User: The target is CMP-N-acetylneuraminic acid synthetase from the Terrabacteria group.

Target sequence: MITTAIMPIKLTNERFPGKNTKLLGDKPLLQYELDSLLQLEMLDSVNVYCSDETVCSYLPANARFVKRPEYLDLPTSNFTQIFDSFMKEVDSDIYVYAHATAPFITSETMRQCIEAVASGKYDSAFCAVKIQDYLWQDGEPLNFDPTNVPRSQDLKPIYRETSGVYVFTREAYEKCHRRIGLNPFVKEVTFKEAVDINNPEDFRLAEALLDLDV

Starting binder: GDDDEEEEEEPEELMRKVYQLVFLALKILIKAGAGPEEIEEAKKVLKKLLERAKEYVEERKKKKN

This is the structural model for those sequences.
């Protein structure tokens, strides 16, 4: 069973120039999630998928550079276009698709997602934050029976998807052409792990959270 | 929605709420334009809150045993 990690990186970023290589604390943003991935012995390779070879000076020794075609740097390029291109270069049974912008996702979270998919019980996995409230949609309860209202801790959990890491089988992707298949494992994460850095405000939040055990 | 009787939340749920509070406090201050010095002052208070909450939760775990 071959399991492969991909981290797509574009060094041209219209919203936040230089984001992926900017120092978060004492190391570049992109190194945080790479270091977590590299702790995982079940990964056969950890690949940075980038059109710009200058990224190589930021990679830890055990991370591989895989050159991405430049046309995929367009702002309109989507997940499917990028991942289809990567699959032509690197064959695998299970893929771990990790965004550099989620620096706080832990190796343990990643391990649990990979193990869930590798077990055959789930075709994919993603991270989410739990919402524990009495929720209504279109005049109907979403997560409880109104004739027997449970305590809040006994509510059916609702999850908000986060974007930091996705795990999926080749088969699930080929069937659905998306990173979440028909039978996903949902890994609950903390608010810190759920941080996604898209703008300077997000970066400042990440800096503030570095030394907090949250 | 709540019961007429008060129920104590499980220690793990209480800590989740505390972590959420810390996260949101920092996020709101940053969006409101707080500078680095103000953020560091807030973090000092939030770290104390975290320590007090952890102590409270640990004491509750001992009582449940």
């Amino acid at each position: 069973m071959i399991t492969t990690a991909i981290m797509p990186i574009k060094l041209t970023n219209e919203r936040f120039p230089g984001k992926n290589t900017k120092l978060l604390g004492d190391k570049p943003l992109l190194q945080y999630e790479l270091d977590s991935l590299l702790q995982l012995e079940m990964l056969d390779s950890v690949n940075v998928y980038c059109s710009d070879e200058t990224v190589c000076s930021y990679l830890p020794a055990n991370a591989r550079f895989v050159k991405r075609p430049e046309y995929l740097d367009l702002p309109t390029s989507n997940f499917t276009q990028i991942f289809d291109s990567f699959m032509k270069e690197v064959d695998s049974d299970i893929y771990v698709y990790a965004h550099a912008t989620a620096p706080f996702i832990t190796s343990e979270t990643m391990r649990q997602c990979i193990e869930a998919v590798a077990s055959g019980k789930y075709d994919s996995a993603f991270c989410a934050v739990k919402i524990q409230d009495y929720l209504w949609q279109d005049g109907e309860p979403l997560n409880f029976d109104p004739t027997n209202v449970p305590r809040s801790q006994d509510l059916k959990p609702i999850y908000r998807e986060t974007s930091g890491v996705y795990v999926f089988t080749r088969e699930a992707y080929e069937k659905c052409h998306r990173r979440i298949g028909l039978n996903p494992f949902v890994k609950e994460v903390t608010f810190k792990e759920a941080v996604d850095i898209n703008n300077p405000e997000d970066f400042r939040l990440a800096e503030a959270l570095l030394d907090l055990d949250v | 929605g709540d019961d007429d009787e008060e129920e104590e939340e499980e220690p793990e749920e209480l800590m989740r709420k505390v972590y959420q509070l810390v996260f949101l406090a920092l996020k709101i201050l940053i969006k409101a334009g707080a500078g680095p010095e103000e953020i560091e002052e807030a973090k000092k208070v939030l770290k104390k809150l975290l320590e007090r909450a952890k102590e409270y939760v640990e004491e509750r775990k001992k009582k449940k045993n």

All structures and outcomes here are computed, not measured.

In the binder, Glu13 touches target Gln153, while Lys43 lies against target Ala208 and Leu212, hydrogen-bonds to the Ala208 backbone and forms a salt bridge with Asp211. Summarise the predicted binding consequence of E13N with K43T.

Model: Greatly reduced binding, so the start remains the incumbent. No reliable placement emerges. Threonine is uncharged and probably too short to reach lysine's partners, though E13N may contribute.

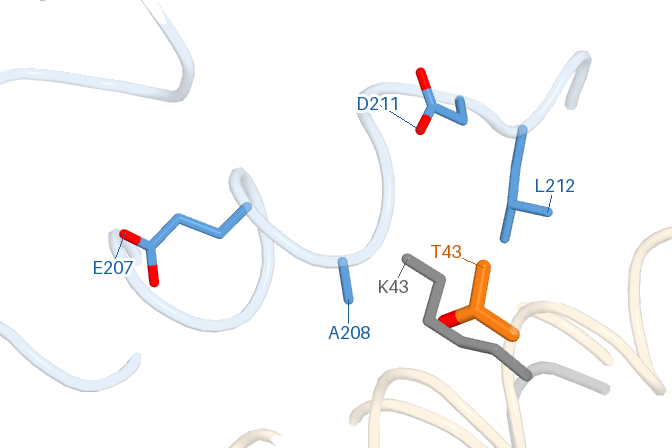
K43T beside target Glu207, Ala208, Asp211 and Leu212, with the old side chain gray, the new orange and the target blue. Here and below, any dashes link polar atoms that lie close in one sampled model; a bond that most other predictions lack is treated as absent in the text.

User: Binder Glu7 touches target Arg151, while Glu8 and Lys27 graze target Gln153 and Leu205, respectively. Is predicted binding diminished in the E7A, E8M, K27E, K43L mutant?

Model: Yes, sharply, with no dependable pose. Leucine cannot make Lys43's polar bonds, one possible cause among four edits.

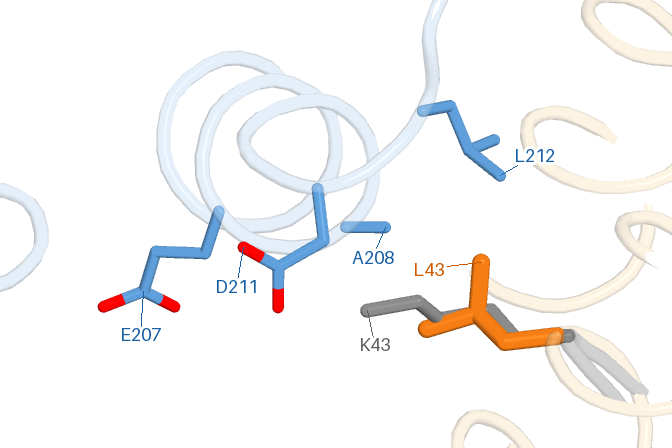
K43L near target Glu207, Ala208, Asp211 and Leu212.

User: Leu50, in the binder's second helix, rests against target Val214. Does L50F with E7N impair predicted binding?

Model: Yes, it is impaired, and the pose is uncertain. A rigid ring may fit beside Val214 less well than leucine, but E7N is not ruled out.

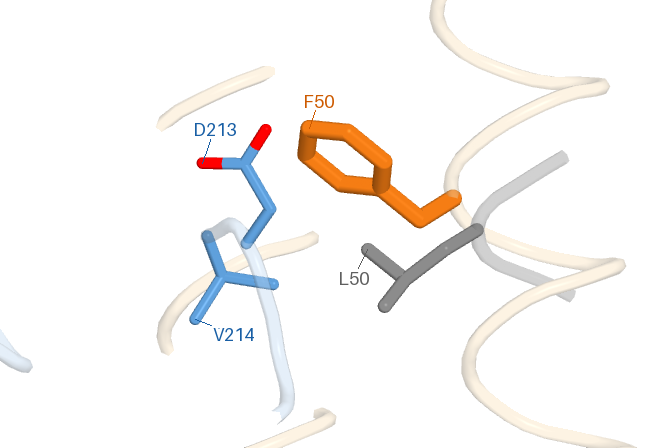
L50F near target Asp213 and Val214.

User: What about D3E, E13I, Q20K and I39L? Binder Asp3 has no lasting partner, Gln20 touches target Phe191, and Ile39 brushes target Arg204 and Ala208. Is the modelled hold reduced?

Model: No, it is about the same, and the incumbent stays. Ile13 still meets target Gln153, and Lys20 target Phe191, suggesting that neither contact needs the original polar group.

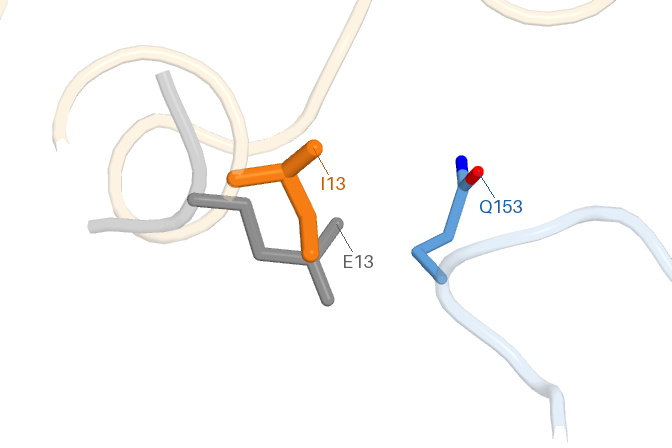
E13I beside target Gln153.

User: In the binder's first helix, Ile30 sits against target Glu201, Arg204 and Leu205, while Leu26 skims target Leu205, Ala208, Leu209 and Leu212. Summarise the prediction for E7L, E13L, L26I and I30F.

Model: Much weaker binding, without a trustworthy pose. The larger ring at 30 or altered branching at 26 might disturb the fit against this target helix.

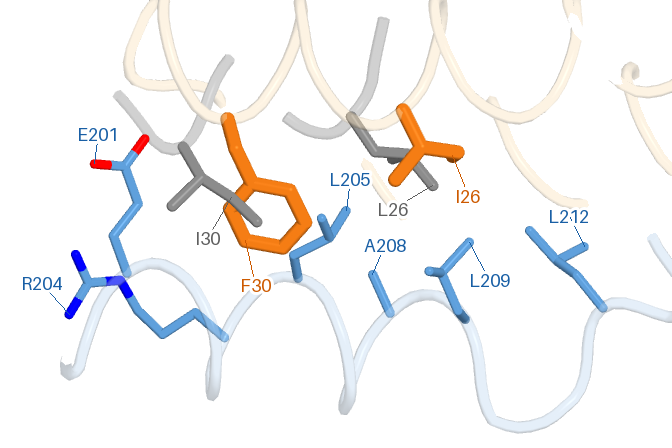
I30F and L26I facing target Glu201, Arg204, Leu205, Ala208, Leu209 and Leu212.

User: Binder Arg16 pairs with target Glu188 but lies near the similarly charged target Lys130. Is predicted binding diminished by E7D, R16L, K27V and K43H?

Model: Yes, severely, and the placement is unresolved. Histidine is shorter than lysine and mostly neutral, so losing the bridge to target Asp211 is again a suspect.

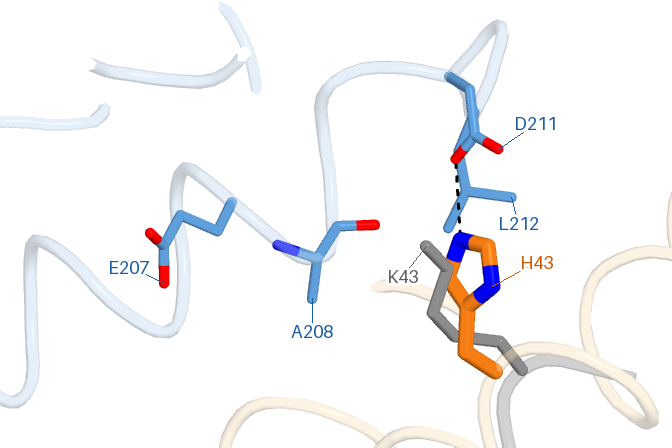
K43H near target Glu207, Ala208, Asp211 and Leu212.

User: Binder Phe23 nestles against target Phe191, Leu205 and Leu209, while Gly1 has no stable contact. Do G1W, R16K, F23W and K43I impair predicted binding?

Model: Yes, greatly, leaving no credible pose. Tryptophan may crowd that hydrophobic patch, but Lys43 is also gone, so the cause is ambiguous.

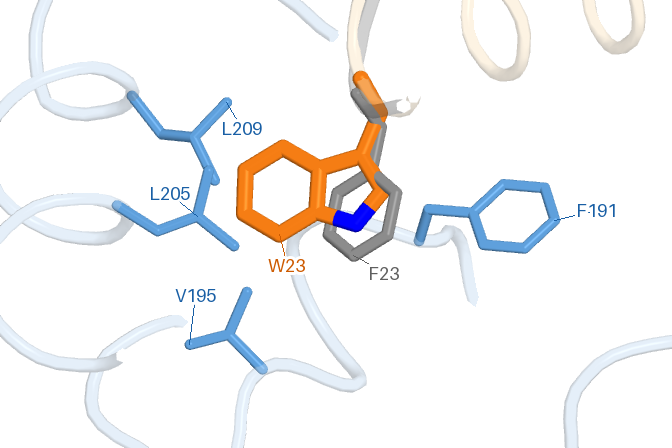
F23W, laid onto the earlier design's pose, with target Phe191, Val195, Leu205 and Leu209.

User: Binder Tyr19 touches target Val214, Gly35 grazes target Arg204, and Pro36 lacks a regular partner. Do Y19A, L26A, G35I and P36A loosen the modelled hold?

Model: Yes, drastically, and no pose is convincing. Alanines at 19 and 26 remove hydrophobic surface, while replacing glycine and proline could upset the turn between the binder's helices.

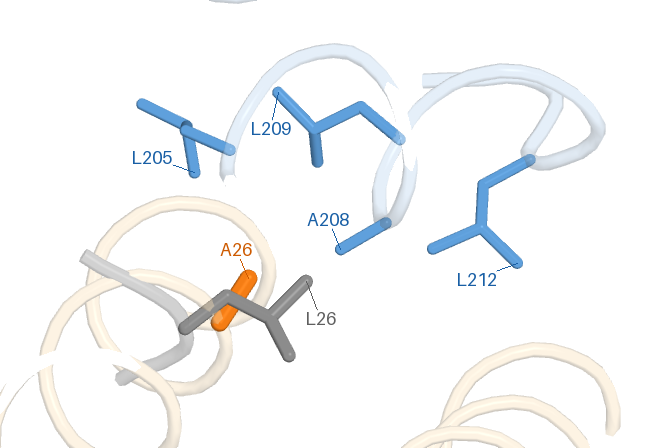
L26A opposite target Leu205, Ala208, Leu209 and Leu212.

User: Summarise the prediction for E7I with F23L, at the binder positions facing target Arg151 and the Phe191 patch.

Model: Essentially unaltered binding, so the incumbent stands. Ile7 still touches target Arg151. Leu23 keeps target Phe191 and Leu209, trading Leu205 for Val214. Position 23 apparently does not require an aromatic ring.

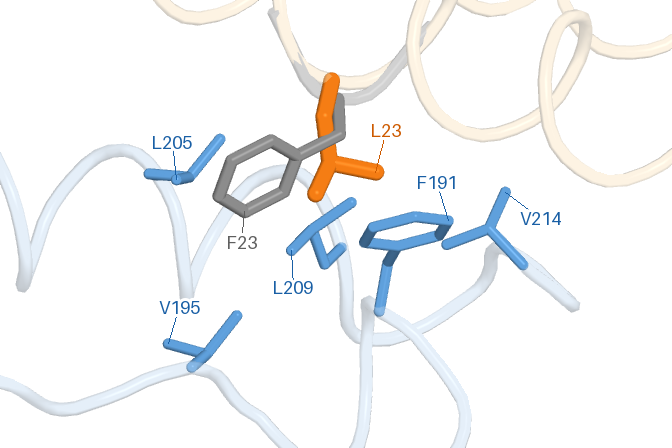
F23L among target Phe191, Val195, Leu205, Leu209 and Val214.

User: Binder Ala34 hydrogen-bonds through its backbone to target Arg204, and Lys47 pairs with target Asp211 while touching Leu212. Is predicted binding diminished by A34K with K47R?

Model: No, it is enhanced, and this mutant becomes the incumbent. Both positions keep their contacts, while binder Leu26 settles against target Ala208 and Val22 eases off target Val214. Arginine's broad charged group may suit Asp211, but the contacts do not clearly explain the gain.

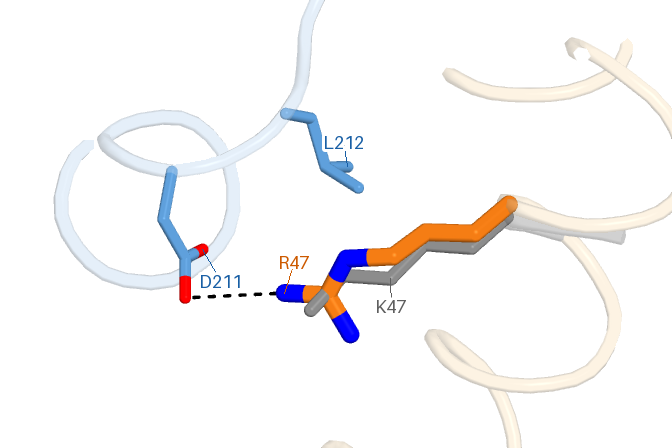
K47R with target Asp211 and Leu212.

User: Binder Glu6 and Glu7 now brush target Arg151, Val22 skims target Leu212 and Val214, and Leu26 meets target Ala208. Do E6D, E7Q, V22Y and L26W impair predicted binding?

Model: Yes, heavily, with no reliable docking. Large rings at 22 and 26 may leave too little room for the helices to approach.

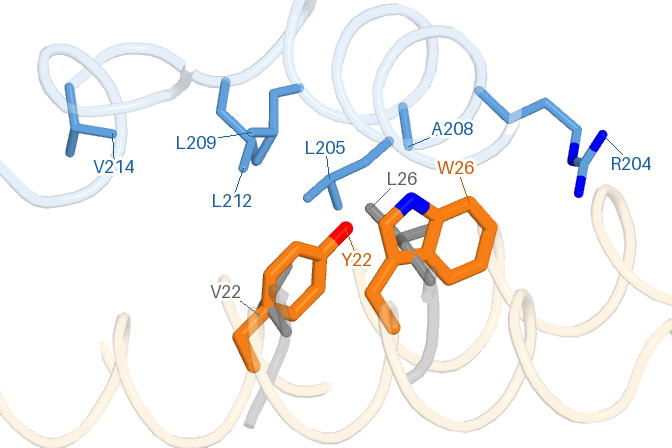
L26W and V22Y near target Arg204, Leu205, Ala208, Leu209, Leu212 and Val214.

User: Binder Tyr19 lies against target Val214, and Lys27 against target Leu205. Do Y19K and K27R reduce the modelled hold?

Model: No, it becomes firmer, making this the incumbent. Lys19 keeps target Val214 and adds a salt bridge to Asp213, while Arg27 stays on target Leu205. Binder Arg16 loses its bridge to target Glu188. Lysine plausibly helps by offering both a hydrocarbon stem and a positive tip.

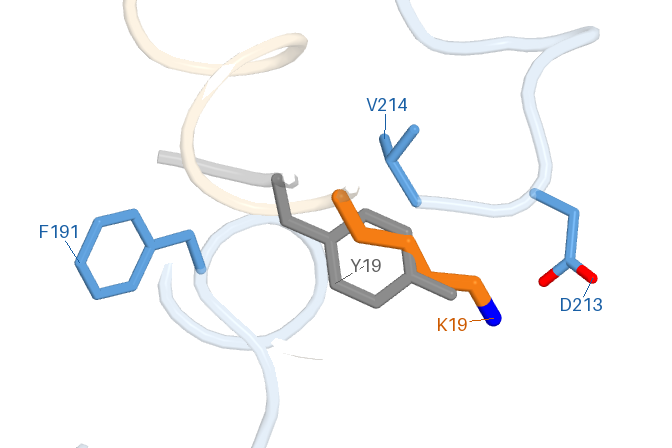
Y19K beside target Phe191, Asp213 and Val214.

User: Binder Arg16 now presses against target Lys130 despite their like charges, and Pro36 has no steady partner. Summarise the prediction for R16W with P36D.

Model: Reduced binding. Trp16 reaches target Gln132 and Phe191, and Asp36 pairs with target Arg204, but binder Phe23 loses target Lys192 and Leu24 loses target Phe191. Those losses, or removing proline from the start of the second helix, may outweigh the gains.

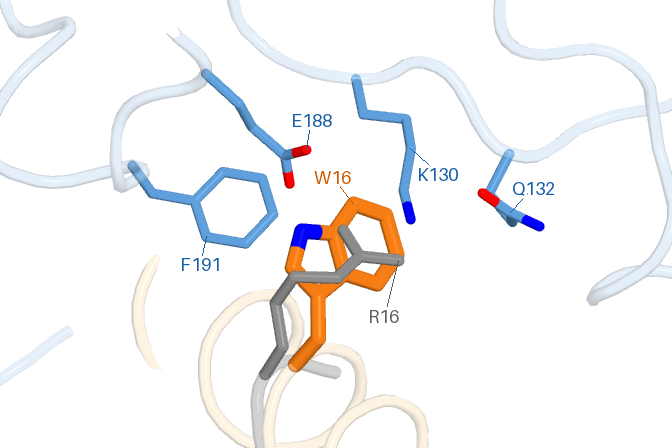
R16W near target Lys130, Gln132, Glu188 and Phe191.

User: In the incumbent, Glu7 hydrogen-bonds to target Ser152, Glu13 pairs with target Lys130, and Phe23 touches target Phe191, Lys192, Val195, Leu205 and Leu209. Is predicted binding diminished by E7Q, E13P, F23Y and K43M?

Model: Yes, greatly. Gln7 and Pro13 make no lasting contact, and Tyr23 loses target Lys192 and Val195. Met43 still touches target Ala208 and Leu212 but lacks lysine's hydrogen bond and salt bridge. That hints that hydrocarbon alone is insufficient there, though proline could also distort the first helix.

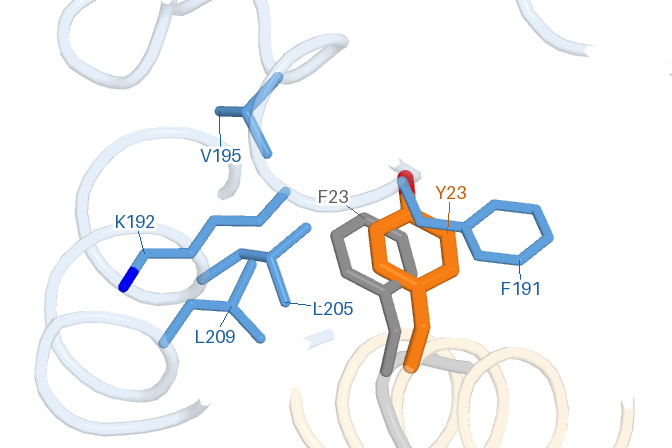
F23Y with target Phe191, Lys192, Val195, Leu205 and Leu209.

User: Do R16A and R27K, at the binder positions touching target Lys130 and Leu205 respectively, impair predicted binding?

Model: No, it is left about intact, and the incumbent stays. Ala16 has no steady contact, binder Glu13 loses its bridge to target Lys130, and Lys27 keeps target Leu205. Arg16 thus seems dispensable, and Y19K looks the likelier source of the earlier gain than K27R.

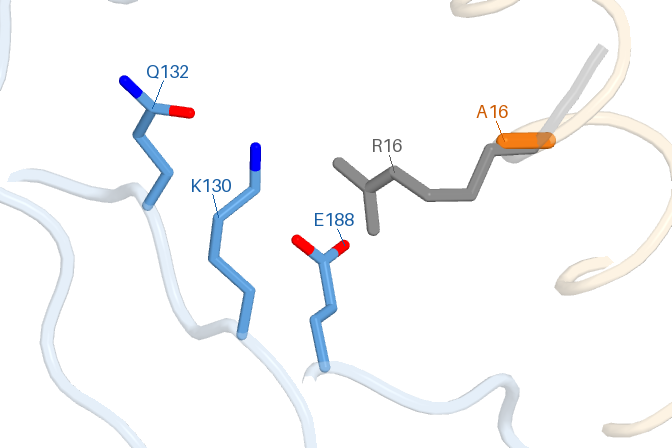
R16A near target Lys130, Gln132 and Glu188.

User: Binder Glu13 and Arg16 both meet target Lys130, Gln20 touches target Phe191, and Glu41 has no regular partner. Do E13F, R16W, Q20R and E41R reduce the modelled hold?

Model: No, it becomes firmer, giving a new incumbent. Phe13 lies against target Gln132, Ser152 and Gln153, and Trp16 against target Lys130, Gln132 and Phe191. Arg20 keeps target Phe191, Arg41 makes no steady contact, and binder Glu10 gains a backbone hydrogen bond to target Gln153. The two rings may cover this surface well together. R16W also appeared in a weaker mutant, so it cannot take the credit alone.

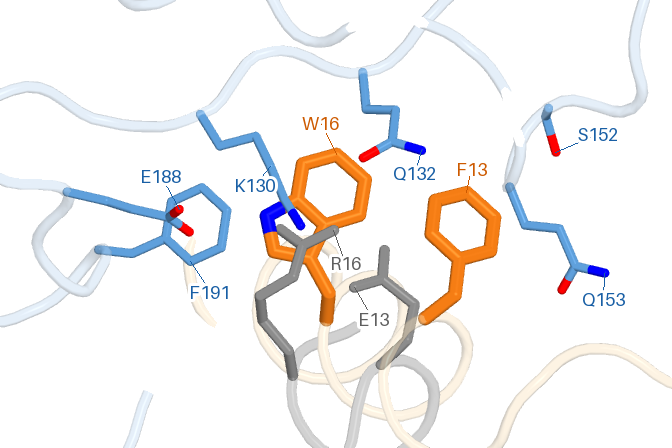
R16W and E13F with target Lys130, Gln132, Ser152, Gln153, Glu188 and Phe191.

User: Which design is best overall?

Model: This one, carrying E13F, R16W, Y19K, Q20R, K27R, A34K, E41R and K47R. It is predicted to bind far better than the start, with a confidently modelled interface.

Final binder: GDDDEEEEEEPEFLMWKVKRLVFLALRILIKAGKGPEEIERAKKVLRKLLERAKEYVEERKKKKN

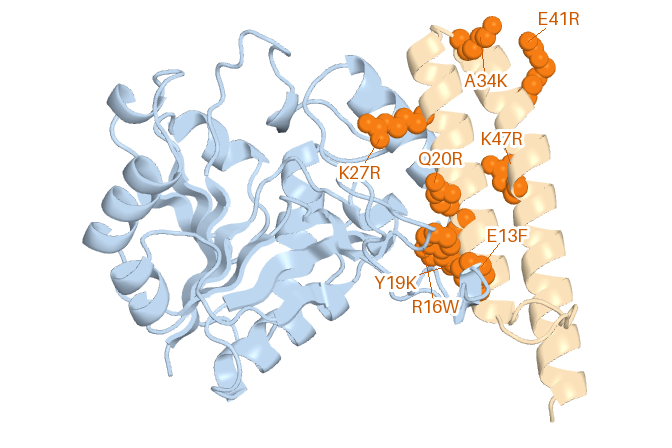
The final complex, with the target pale blue, the binder pale orange and side chains that differ from the start as orange spheres.

User: What does this target want from a binder?

Model: The predictions favor a hydrophobic face on the first helix: phenylalanine or leucine at 23 for target Phe191 and Leu209, with Val22, Leu26 and Ile30 alongside, and the second helix's Leu50 on target Val214. They favor long, positive side chains toward the target's acidic tail, with binder Lys43 and Arg47 at Asp211 and Lys19 at Asp213. In combination, binder Phe13 and Trp16 appear to suit the surface around target Gln132.

They argue against replacing Lys43 or Leu26, since every mutant doing so fares far worse, and against adding bulk at 22, 23, 30 or 50. Because edits always come in groups, each positional preference remains an inference.